The target was a YokE-like PH domain-containing protein.

Target sequence: MDEDEFAYLTFIGLHRFHSMSAHQRNFAYAVTNKRIIMAQMRSFRRTRMESVPLNAVLNLSFDNNDSIGIVKILLANDAICVGMSQESIDALSKRLTELLPVIQQYAQQLPTTES

Starting nanobody, numbered sequentially along the chain: QLQLVESGGGLVQAGGSMRLSCAASGFIFNAVLGWHRQAPGKQRELVAKILGGSTYYDDSVKGRFTISRDNTKNTVYLQMNSLKVEDTAVYYCAAIFALKGGRLSYWGQGTQVTVSS

Co-folded model of the target and the binder:
């Protein structure tokens, strides 16, 4: 992470989840003041890391209808679904609700464009 | 799919009050949320907007309208007090994103507010 970058929250889940037989295994996620970092830890290999700028994220939504919880990271041209336990979804939703005002204030300071 | 759904519009007498609601799908944390209105024969204009704890109001509504947000419900509100006939318009909820590739706007379908004398 960059010198001025910090994480609001982190979570773990099944990356690009479609079903228990169709996903990219566990990734670790960090929502920071600049981006969402998505990293897969691999033994004896370089960490696979992806990120999306925080200002490219349209919303985070949750699906509680199945035995597997889903966090959806919505982008303009993509949607990244993350599978996790129902308990994990409930905890993440609660933490995000508490942090939302703080996250929004720092998102206003991103250097791409201003409204 | 990002969705914005307005509710709460209708007919009200001048001097009365009305509260509009806009329910958003999921958590939106990097967009300016707001209310715009369009009167017949006029261009759509900004009424109020909110991001984080910061609010802005058009001079024509300042002191009468209050924008607020309920984080637990992903809902933004417009409390409209001391309504005037001039406030008659279709009110739209908007989410405006300053994205890396440019600006992206999402709008609700609008709700009619009619203020009678």
């Amino acid at each position: 992470m960059d010198e001025d970058e910090f994480a609001y929250l982190t979570f773990i889940g099944l990356h690009r989840f479609h079903s228990m037989s169709a996903h990219q295994r566990n990734f670790a996620y960090a929502v920071t003041n600049k981006r969402i970092i998505m990293a897969q830890m691999r033994s004896f290999r370089r960490t696979r890391m992806e990120s999306v700028p925080l200002n490219a994220v349209l919303n985070l939504s949750f699906d509680n209808n199945d035995s597997i919880g889903i966090v959806k990271i919505l982008l303009a041209n993509d949607a990244i679904c993350v599978g996790m336990s129902q308990e994990s979804i409930d905890a993440l939703s609660k933490r995000l609700t508490e942090l939302l005002p703080v996250i929004q204030q720092y998102a206003q300071q991103l250097p791409t464009t201003e409204s | 799919q990002l969705q914005l759904v307005e509710s709460g519009g209708g007919l009200v007498q001048a001097g009365g009050s009305m509260r509009l609601s806009c329910a958003a799908s999921g958590f939106i944390f990097n967009a300016v949320l707001g209310w715009h209105r369009q009167a017949p024969g006029k261009q759509r204009e900004l009424v109020a907007k909110i991001l984080g704890g910061s609010t802005y109001y058009d001079d024509s509504v300042k002191g009468r309208f209050t924008i607020s947000r309920d984080n637990t419900k992903n809902t933004v509100y417009l409390q409209m007090n001391s309504l005037k006939v001039e406030d008659t318009a279709v009110y739209y909820c908007a989410a405006i994103f300053a994205l890396k590739g440019g600006r992206l706007s999402y709008w609700g379908q609008g709700t009619q507010v009619t203020v009678s004398s």

All structures and outcomes here were computed, and none was confirmed by experiment.

Round 1 tried N30→D in CDR1, where the binder's asparagine hydrogen-bonded to the backbone of target L54 and V57 and rested against N55. The predicted effect on binding was strongly unfavorable, and the starting design remained the reference. The variant could not be placed reliably on the target. The amide probably donated hydrogen bonds to backbone carbonyls, which aspartate cannot do and which its charge would repel.

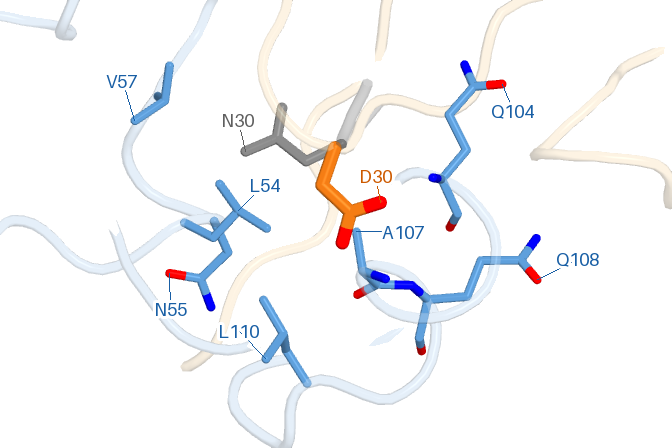
N30→D is overlaid on the earlier pose near target L54, N55 and V57, with the old side chain gray, the new one orange and target residues blue. Throughout, dashed lines are the polar contacts of just the one model drawn; the text goes by what most predictions agree on, which may be fewer bonds.

Round 2 combined F27→H + F97→W. Binder F27 made a main-chain hydrogen bond with target L60 and laid its ring against F62, L96 and T97, while binder F97, in CDR3, sat on target L58. Binding was predicted to weaken relative to the reference, so neither edit was kept. No dependable pose emerged. Histidine may have been too polar for its site, or tryptophan too large, but the pair could not separate these possibilities.

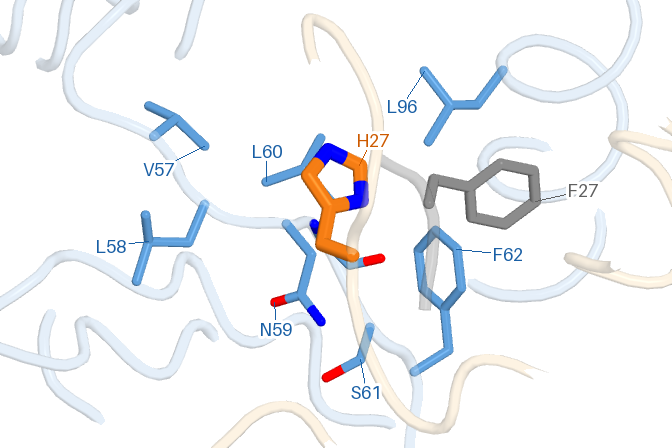
F27→H is superimposed on the earlier pose beside target L60, F62 and L96.

Round 3 made L51→I in CDR2, where the leucine leaned on Q108 of a target helix. Relative to the reference, the modelled interaction was neither stronger nor weaker, and leucine stayed. The isoleucine only grazed target L110, and binder F27 picked up target L100. The contact with Q108 from this position seems to have been worth little.

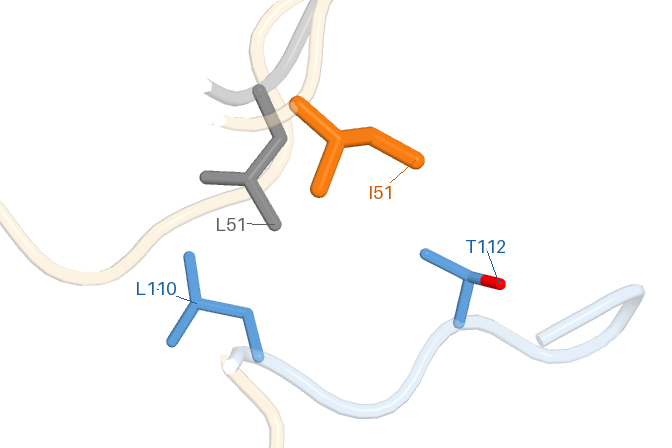
L51→I is shown near target L110 and T112, with the old binder laid onto the new pose.

Round 4 brought together I28→R + F29→K + L104→Y. The backbone of binder I28 hydrogen-bonded to target Q104, binder F29 nestled among target L54, V57, L60, L100 and I103, and binder L104 touched target L58. The computed effect on binding was very unfavorable, and the set was dropped. The complex had no well-defined arrangement. A lysine in that aliphatic pocket is my first suspect, since burying a charge is costly, although the other edits may have contributed.

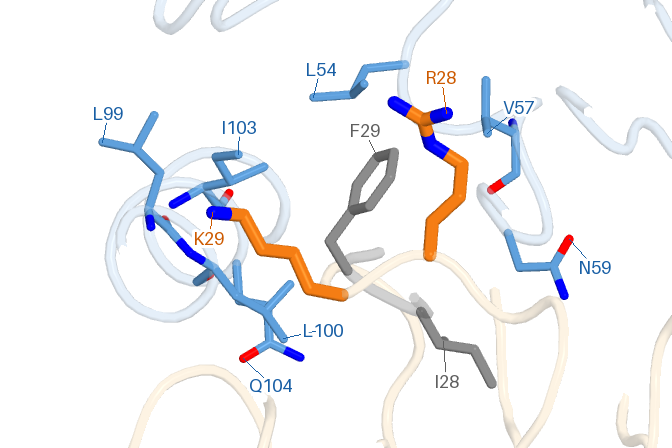
F29→K and I28→R are laid onto the earlier pose among target L54, V57, L100, I103 and Q104.

Round 5 tested F27→N alone, replacing the ring that lay against target F62, L96 and T97. Predicted binding fell far below that of the reference, which was retained. The variant found no convincing position on the target. Asparagine could in principle keep the main-chain bond to target L60, so the loss likely came from putting a small polar group on a largely hydrophobic surface.

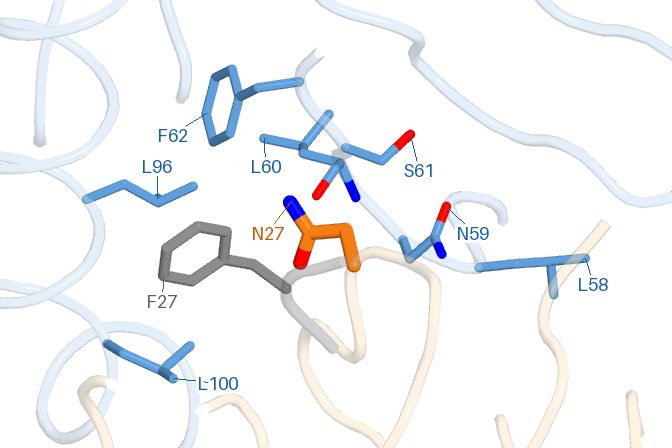
F27→N is overlaid on the earlier pose next to target L60, F62, L96 and L100.

Round 6 introduced G52→I at a CDR2 glycine that only brushed target Q104. The edit was predicted to make the interaction stronger, and this variant became the reference. The isoleucine lay against target Q104 and Q105, and its backbone hydrogen-bonded to Q108. Elsewhere, binder F27 gained target L100, binder F29 traded target L54 for L96, and binder N30 bonded to the backbone of target N55. The new side chain plausibly filled empty space over the helix, where glutamine methylenes offer some nonpolar surface.

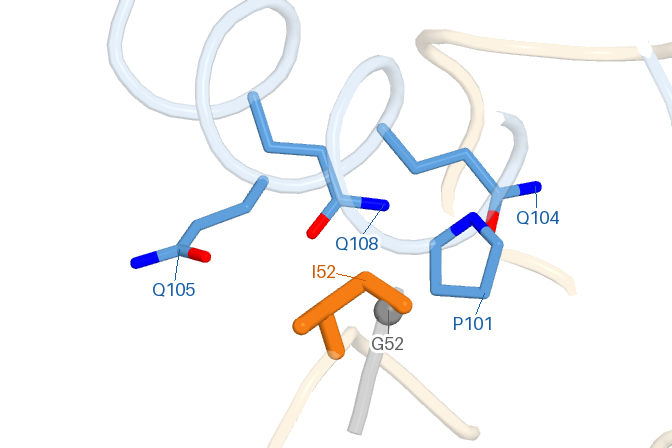
G52→I is shown against target P101, Q104, Q105 and Q108.

Round 7 paired F27→W + A98→V. Binder F27 now touched target F62, L96, T97 and L100, whereas binder A98 scarcely reached target T112. The expected effect on binding was strongly unfavorable, and both edits were discarded. The pose was too uncertain to read contacts from. An indole may be too bulky between the target's strand and helix, though the valine was not tested separately.

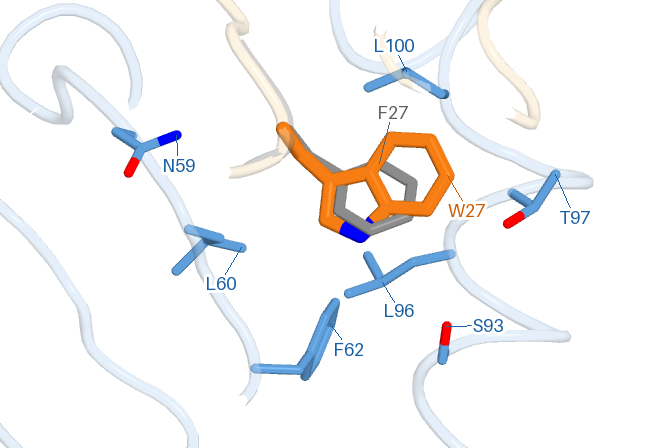
F27→W appears among target L60, F62, L96, T97 and L100.

Round 8 made F97→V, shortening the CDR3 side chain that covered target L58. Computed binding weakened greatly relative to the reference, so phenylalanine stayed. No trustworthy pose was obtained. A short, branched valine probably could not cover the leucine as a broad ring did, which suggests that this modest-looking contact mattered a good deal.

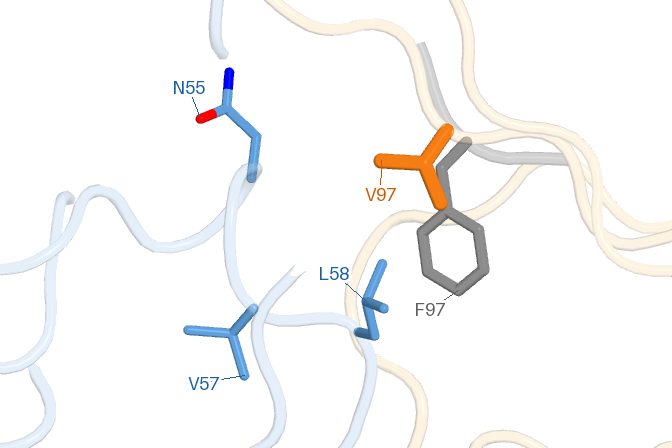
F97→V is shown beside target N55, V57 and L58.

Round 9 tried F27→I + N30→S. Binder F27 occupied its patch around target F62 and L96, and binder N30 bonded to the backbone of target L54 and N55. The predicted interaction was about as strong as before, and the reference did not change. Isoleucine preserved the main-chain bond with target L60 and touched F62 and L100. Serine bonded to the backbone of target V57 and contacted N55 and A107. Each apparently kept the essential chemistry, a hydrophobe and a neutral hydrogen-bond donor, although opposing effects could have cancelled.

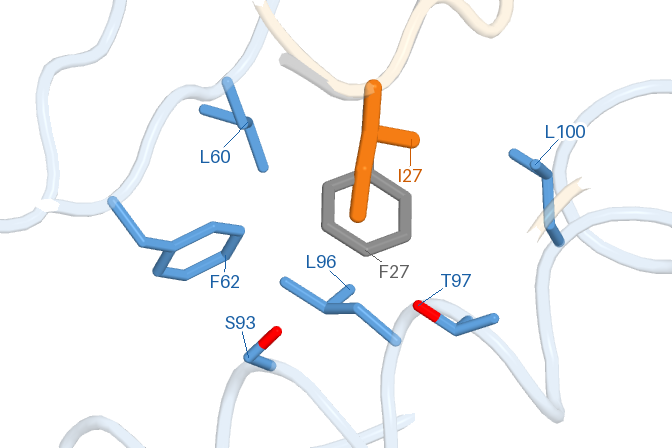
F27→I is seen with target L60, F62, L96 and L100.

Round 10 combined F29→L + A98→L. Binder F29 sat among target V57, L60, L96, L100 and I103, and binder A98 lay just within reach of target T112. The predicted effect on binding was favorable, and both edits passed into the reference. Binder L29 kept target V57, L60 and I103, while L98 still only skimmed target T112. Binder L51 gained target Q108 and binder K100 gained target S115, but binder N30 lost its bond to target N55 and binder I52 left target Q105. These mixed changes do not clearly explain the gain.

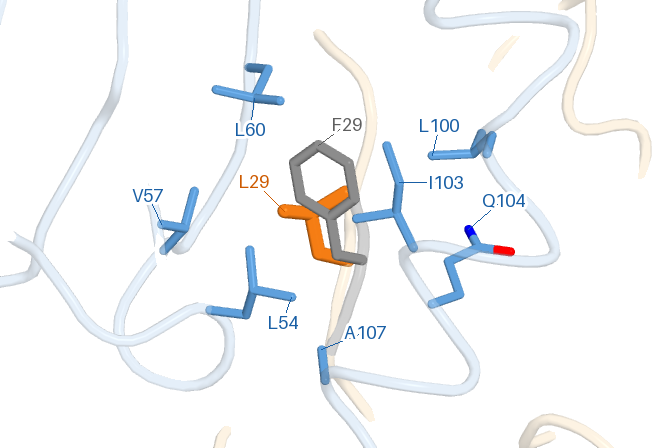
F29→L is shown among target V57, L60, L100 and I103.

Round 11 made L29→W + L51→H + L98→D. Binder L29 contacted target V57, L60 and I103, binder L51 rested on target Q108, and binder L98 grazed target T112. Modelled binding improved relative to the reference, and all three edits were carried forward. The tryptophan kept the leucine's partners, added target L100 and Q104, and hydrogen-bonded to the backbone of target L54. Binder H51 and D98 hardly met the target.

Around them, binder L2 gained target L58, and binder S25 and N30 formed hydrogen bonds to target N59 and N55, respectively. Bonds from binder I28 and N71 to target Q104, and from binder I52 to target Q108, disappeared. The indole is an appealing explanation, since it can fill the pocket while offering its NH to a carbonyl, but no variant isolated it.

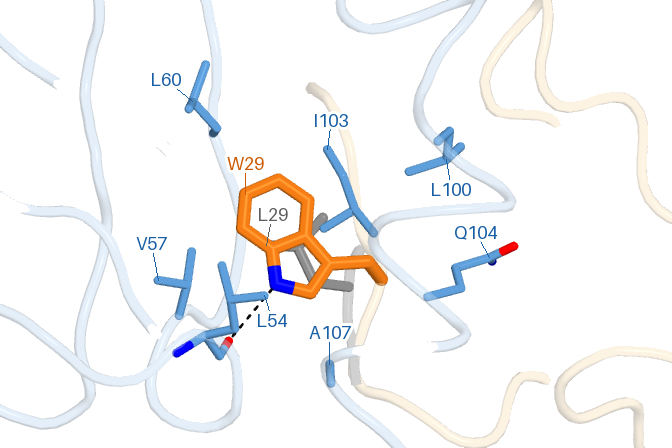
L29→W is shown with target L54, V57, L60, L100, I103 and Q104.

Round 12 tested Y106→I at another CDR3 ring lying on target L58. Relative to the reference, the edit was predicted to make the interaction weaker, and tyrosine was kept. The isoleucine made no consistent contact, binder L2 lost target L58, and binder L104 lost target A76. Binder L99 moved onto target L58 and binder H51 bonded to target Q108, evidently without compensating. The tyrosine's reach probably helped hold the cluster around L58 together.

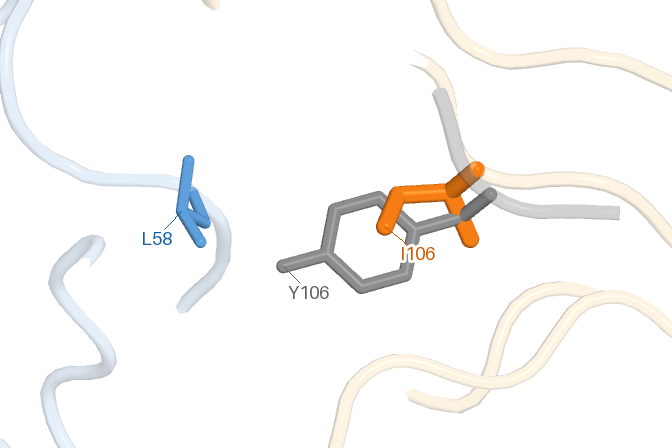
Y106→I is shown next to target L58.

Round 13 put F97→R in place of the phenyl ring on target L58. The computed effect on binding was severely unfavorable, and the reference stood. The binder's placement became unreliable. Arginine has the length that valine lacked, so reach alone seemed insufficient, and its charged tip is a poor partner for a leucine.

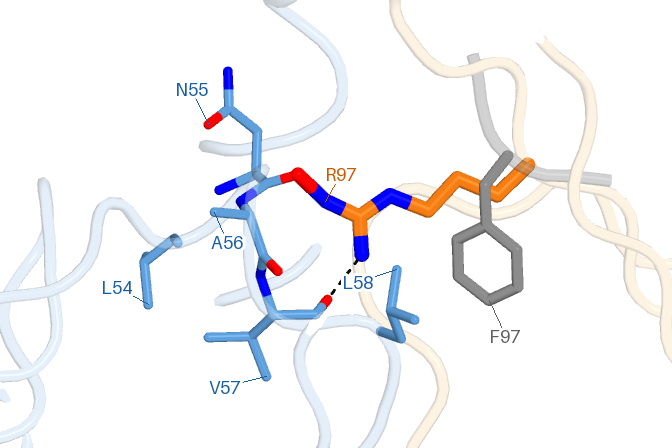
F97→R appears alongside target N55, A56, V57 and L58.

Round 14 tried I52→Y, where the isoleucine lay against target Q104 and Q108. Predicted binding dropped far below the reference, and isoleucine was retained. The tyrosine touched both glutamines and also target A107. Binder I28 and N71 regained hydrogen bonds to target Q104, while binder W29 lost its contact with that residue and binder L2 lost target L58. The larger ring may have nudged the binder out of its best seating, but the contacts alone do not account for so large a loss.

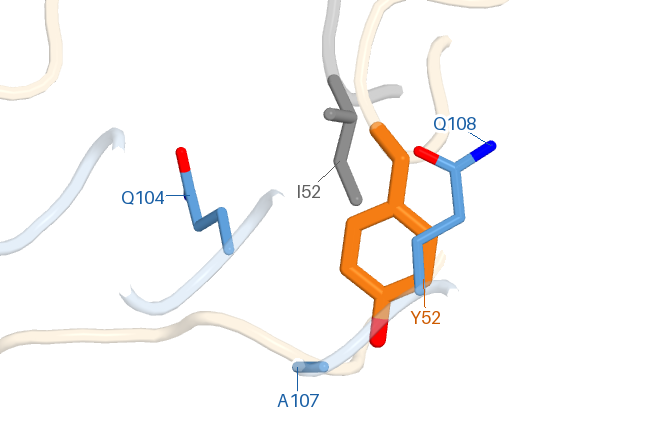
I52→Y is shown against target Q104, A107 and Q108.

Round 15 paired W29→M + L104→W. Binder W29 filled the aliphatic pocket and bonded to the backbone of target L54, while binder L104 touched target L58 and A76. The pair was predicted to make the interaction much weaker and was set aside. No clear binding mode remained. Methionine lacks the indole's breadth and its NH, and tryptophan may have crowded the CDR3 cluster, so either edit could have been responsible.

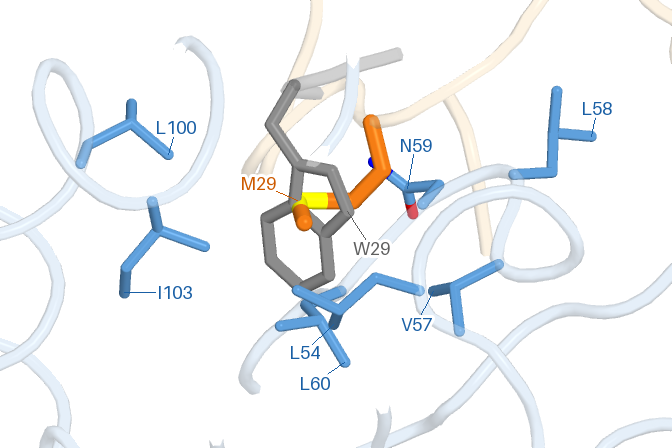
W29→M is seen among target L54, V57, L60, L100 and I103.

Round 16 combined F27→E + W29→D + I52→Y. Binder F27 lay on the patch around target F62, W29 in the pocket by target V57 and I103, and I52 on target Q104 and Q108. The expected effect on binding was strongly unfavorable, and none was adopted. The variant could not be positioned with confidence. Carboxylates would be expensive to bury at those hydrophobic sites, but I52→Y had already been very damaging alone, so their share is unknown.

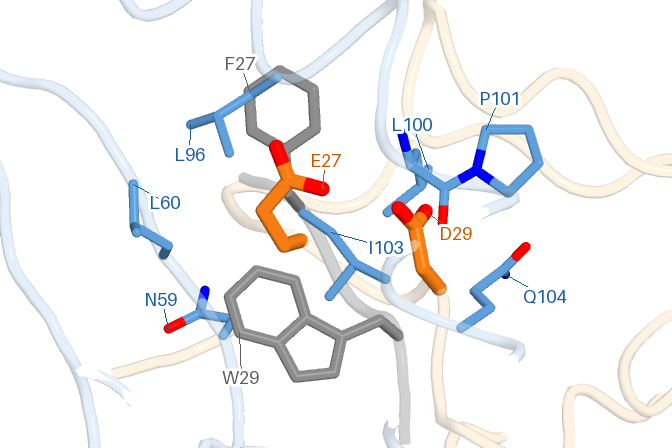
F27→E and W29→D are overlaid on the earlier pose near target L60, L96, L100 and I103.

Round 17 made W29→E + L99→F. Binder W29 was lodged against target V57, L60, L100, I103 and Q104, whereas binder L99 had only glancing contact with target N55, L58, A76 and T112. Computed binding weakened sharply, leaving the reference in place. There was no reliable pose to inspect. As with lysine and aspartate, a charge at binder position 29 is the likely problem, though each came with other edits.

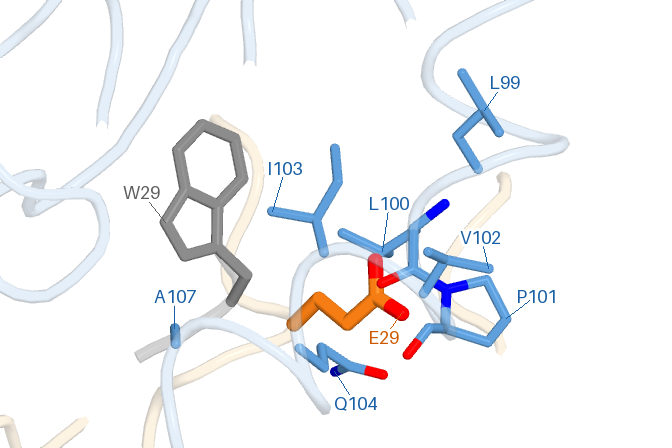
W29→E is superimposed on the earlier pose beside target L100, I103, Q104 and A107.

Round 18 tested I28→N + W29→T. Binder I28 lightly brushed target L58, N59, L100 and Q104, next to the tryptophan in its pocket. Relative to the reference, the modelled interaction became far weaker, and the pair was rejected. The arrangement of the complex was again uncertain. Threonine probably left much of the pocket empty, and the asparagine may also have altered the shape of CDR1.

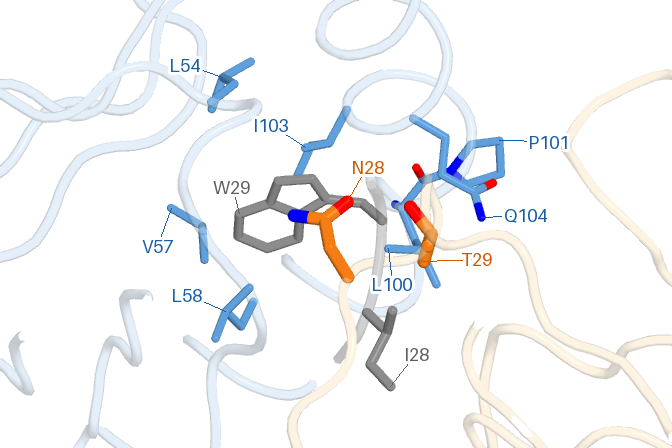
W29→T and I28→N are laid onto the earlier pose among target L54, V57, L58, L100 and Q104.

Round 19 paired F97→L + K100→L in CDR3. Binder F97 covered target L58, and binder K100 lay along T113, E114 and S115 at the target's C-terminal end. The predicted effect on binding was very unfavorable, and neither edit was kept. Binder L97 still touched target L58, but binder L104 lost both target L58 and A76. The leucine at binder position 100 only grazed target P53, P111 and T113. Loosening of the cluster around L58, loss of a positive charge near target E114, or both could underlie the result.

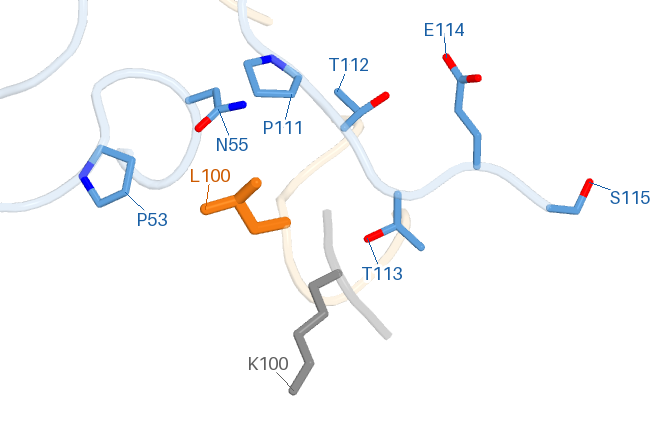
K100→L is shown near target P53, P111, T113, E114 and S115.

The best design overall was the one from round 11, predicted to bind far better than the start and differing from it by F29→W + L51→H + G52→I + A98→D.

Final sequence: QLQLVESGGGLVQAGGSMRLSCAASGFIWNAVLGWHRQAPGKQRELVAKIHIGSTYYDDSVKGRFTISRDNTKNTVYLQMNSLKVEDTAVYYCAAIFDLKGGRLSYWGQGTQVTVSS

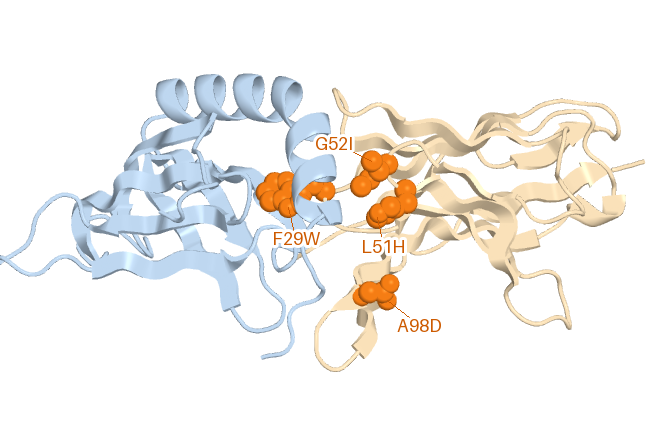
The whole final complex is shown with the target pale blue, the binder pale orange and the side chains that differ from the start as orange spheres.

Taken together, the predictions favored a binder whose CDR1 paired with the target backbone at L60 and set hydrophobic side chains between that strand and the neighboring helix. Binder position 27 suited phenylalanine, with isoleucine tolerated alongside serine at 30. Position 29 suited a sizeable hydrophobe: phenylalanine and leucine both served, and the best design had tryptophan, which also bonded to the backbone of target L54. Position 30 suited a small neutral hydrogen-bond donor.

On either side of that core, the predictions favored isoleucine at binder position 52, against target Q104 and Q108, and aromatic rings at binder positions 97 and 106, which surrounded target L58 together with binder L2 and L104. Binder K100 may have helped along the target's tail, while positions 51 and 98 appeared permissive.

The clearest things to avoid, from single edits, were asparagine at binder position 27, aspartate at 30, tyrosine at 52, valine or arginine at 97, and isoleucine at 106. Combined edits also argued, less directly, against charged or small polar residues at 29 and against charge or extra bulk at 27.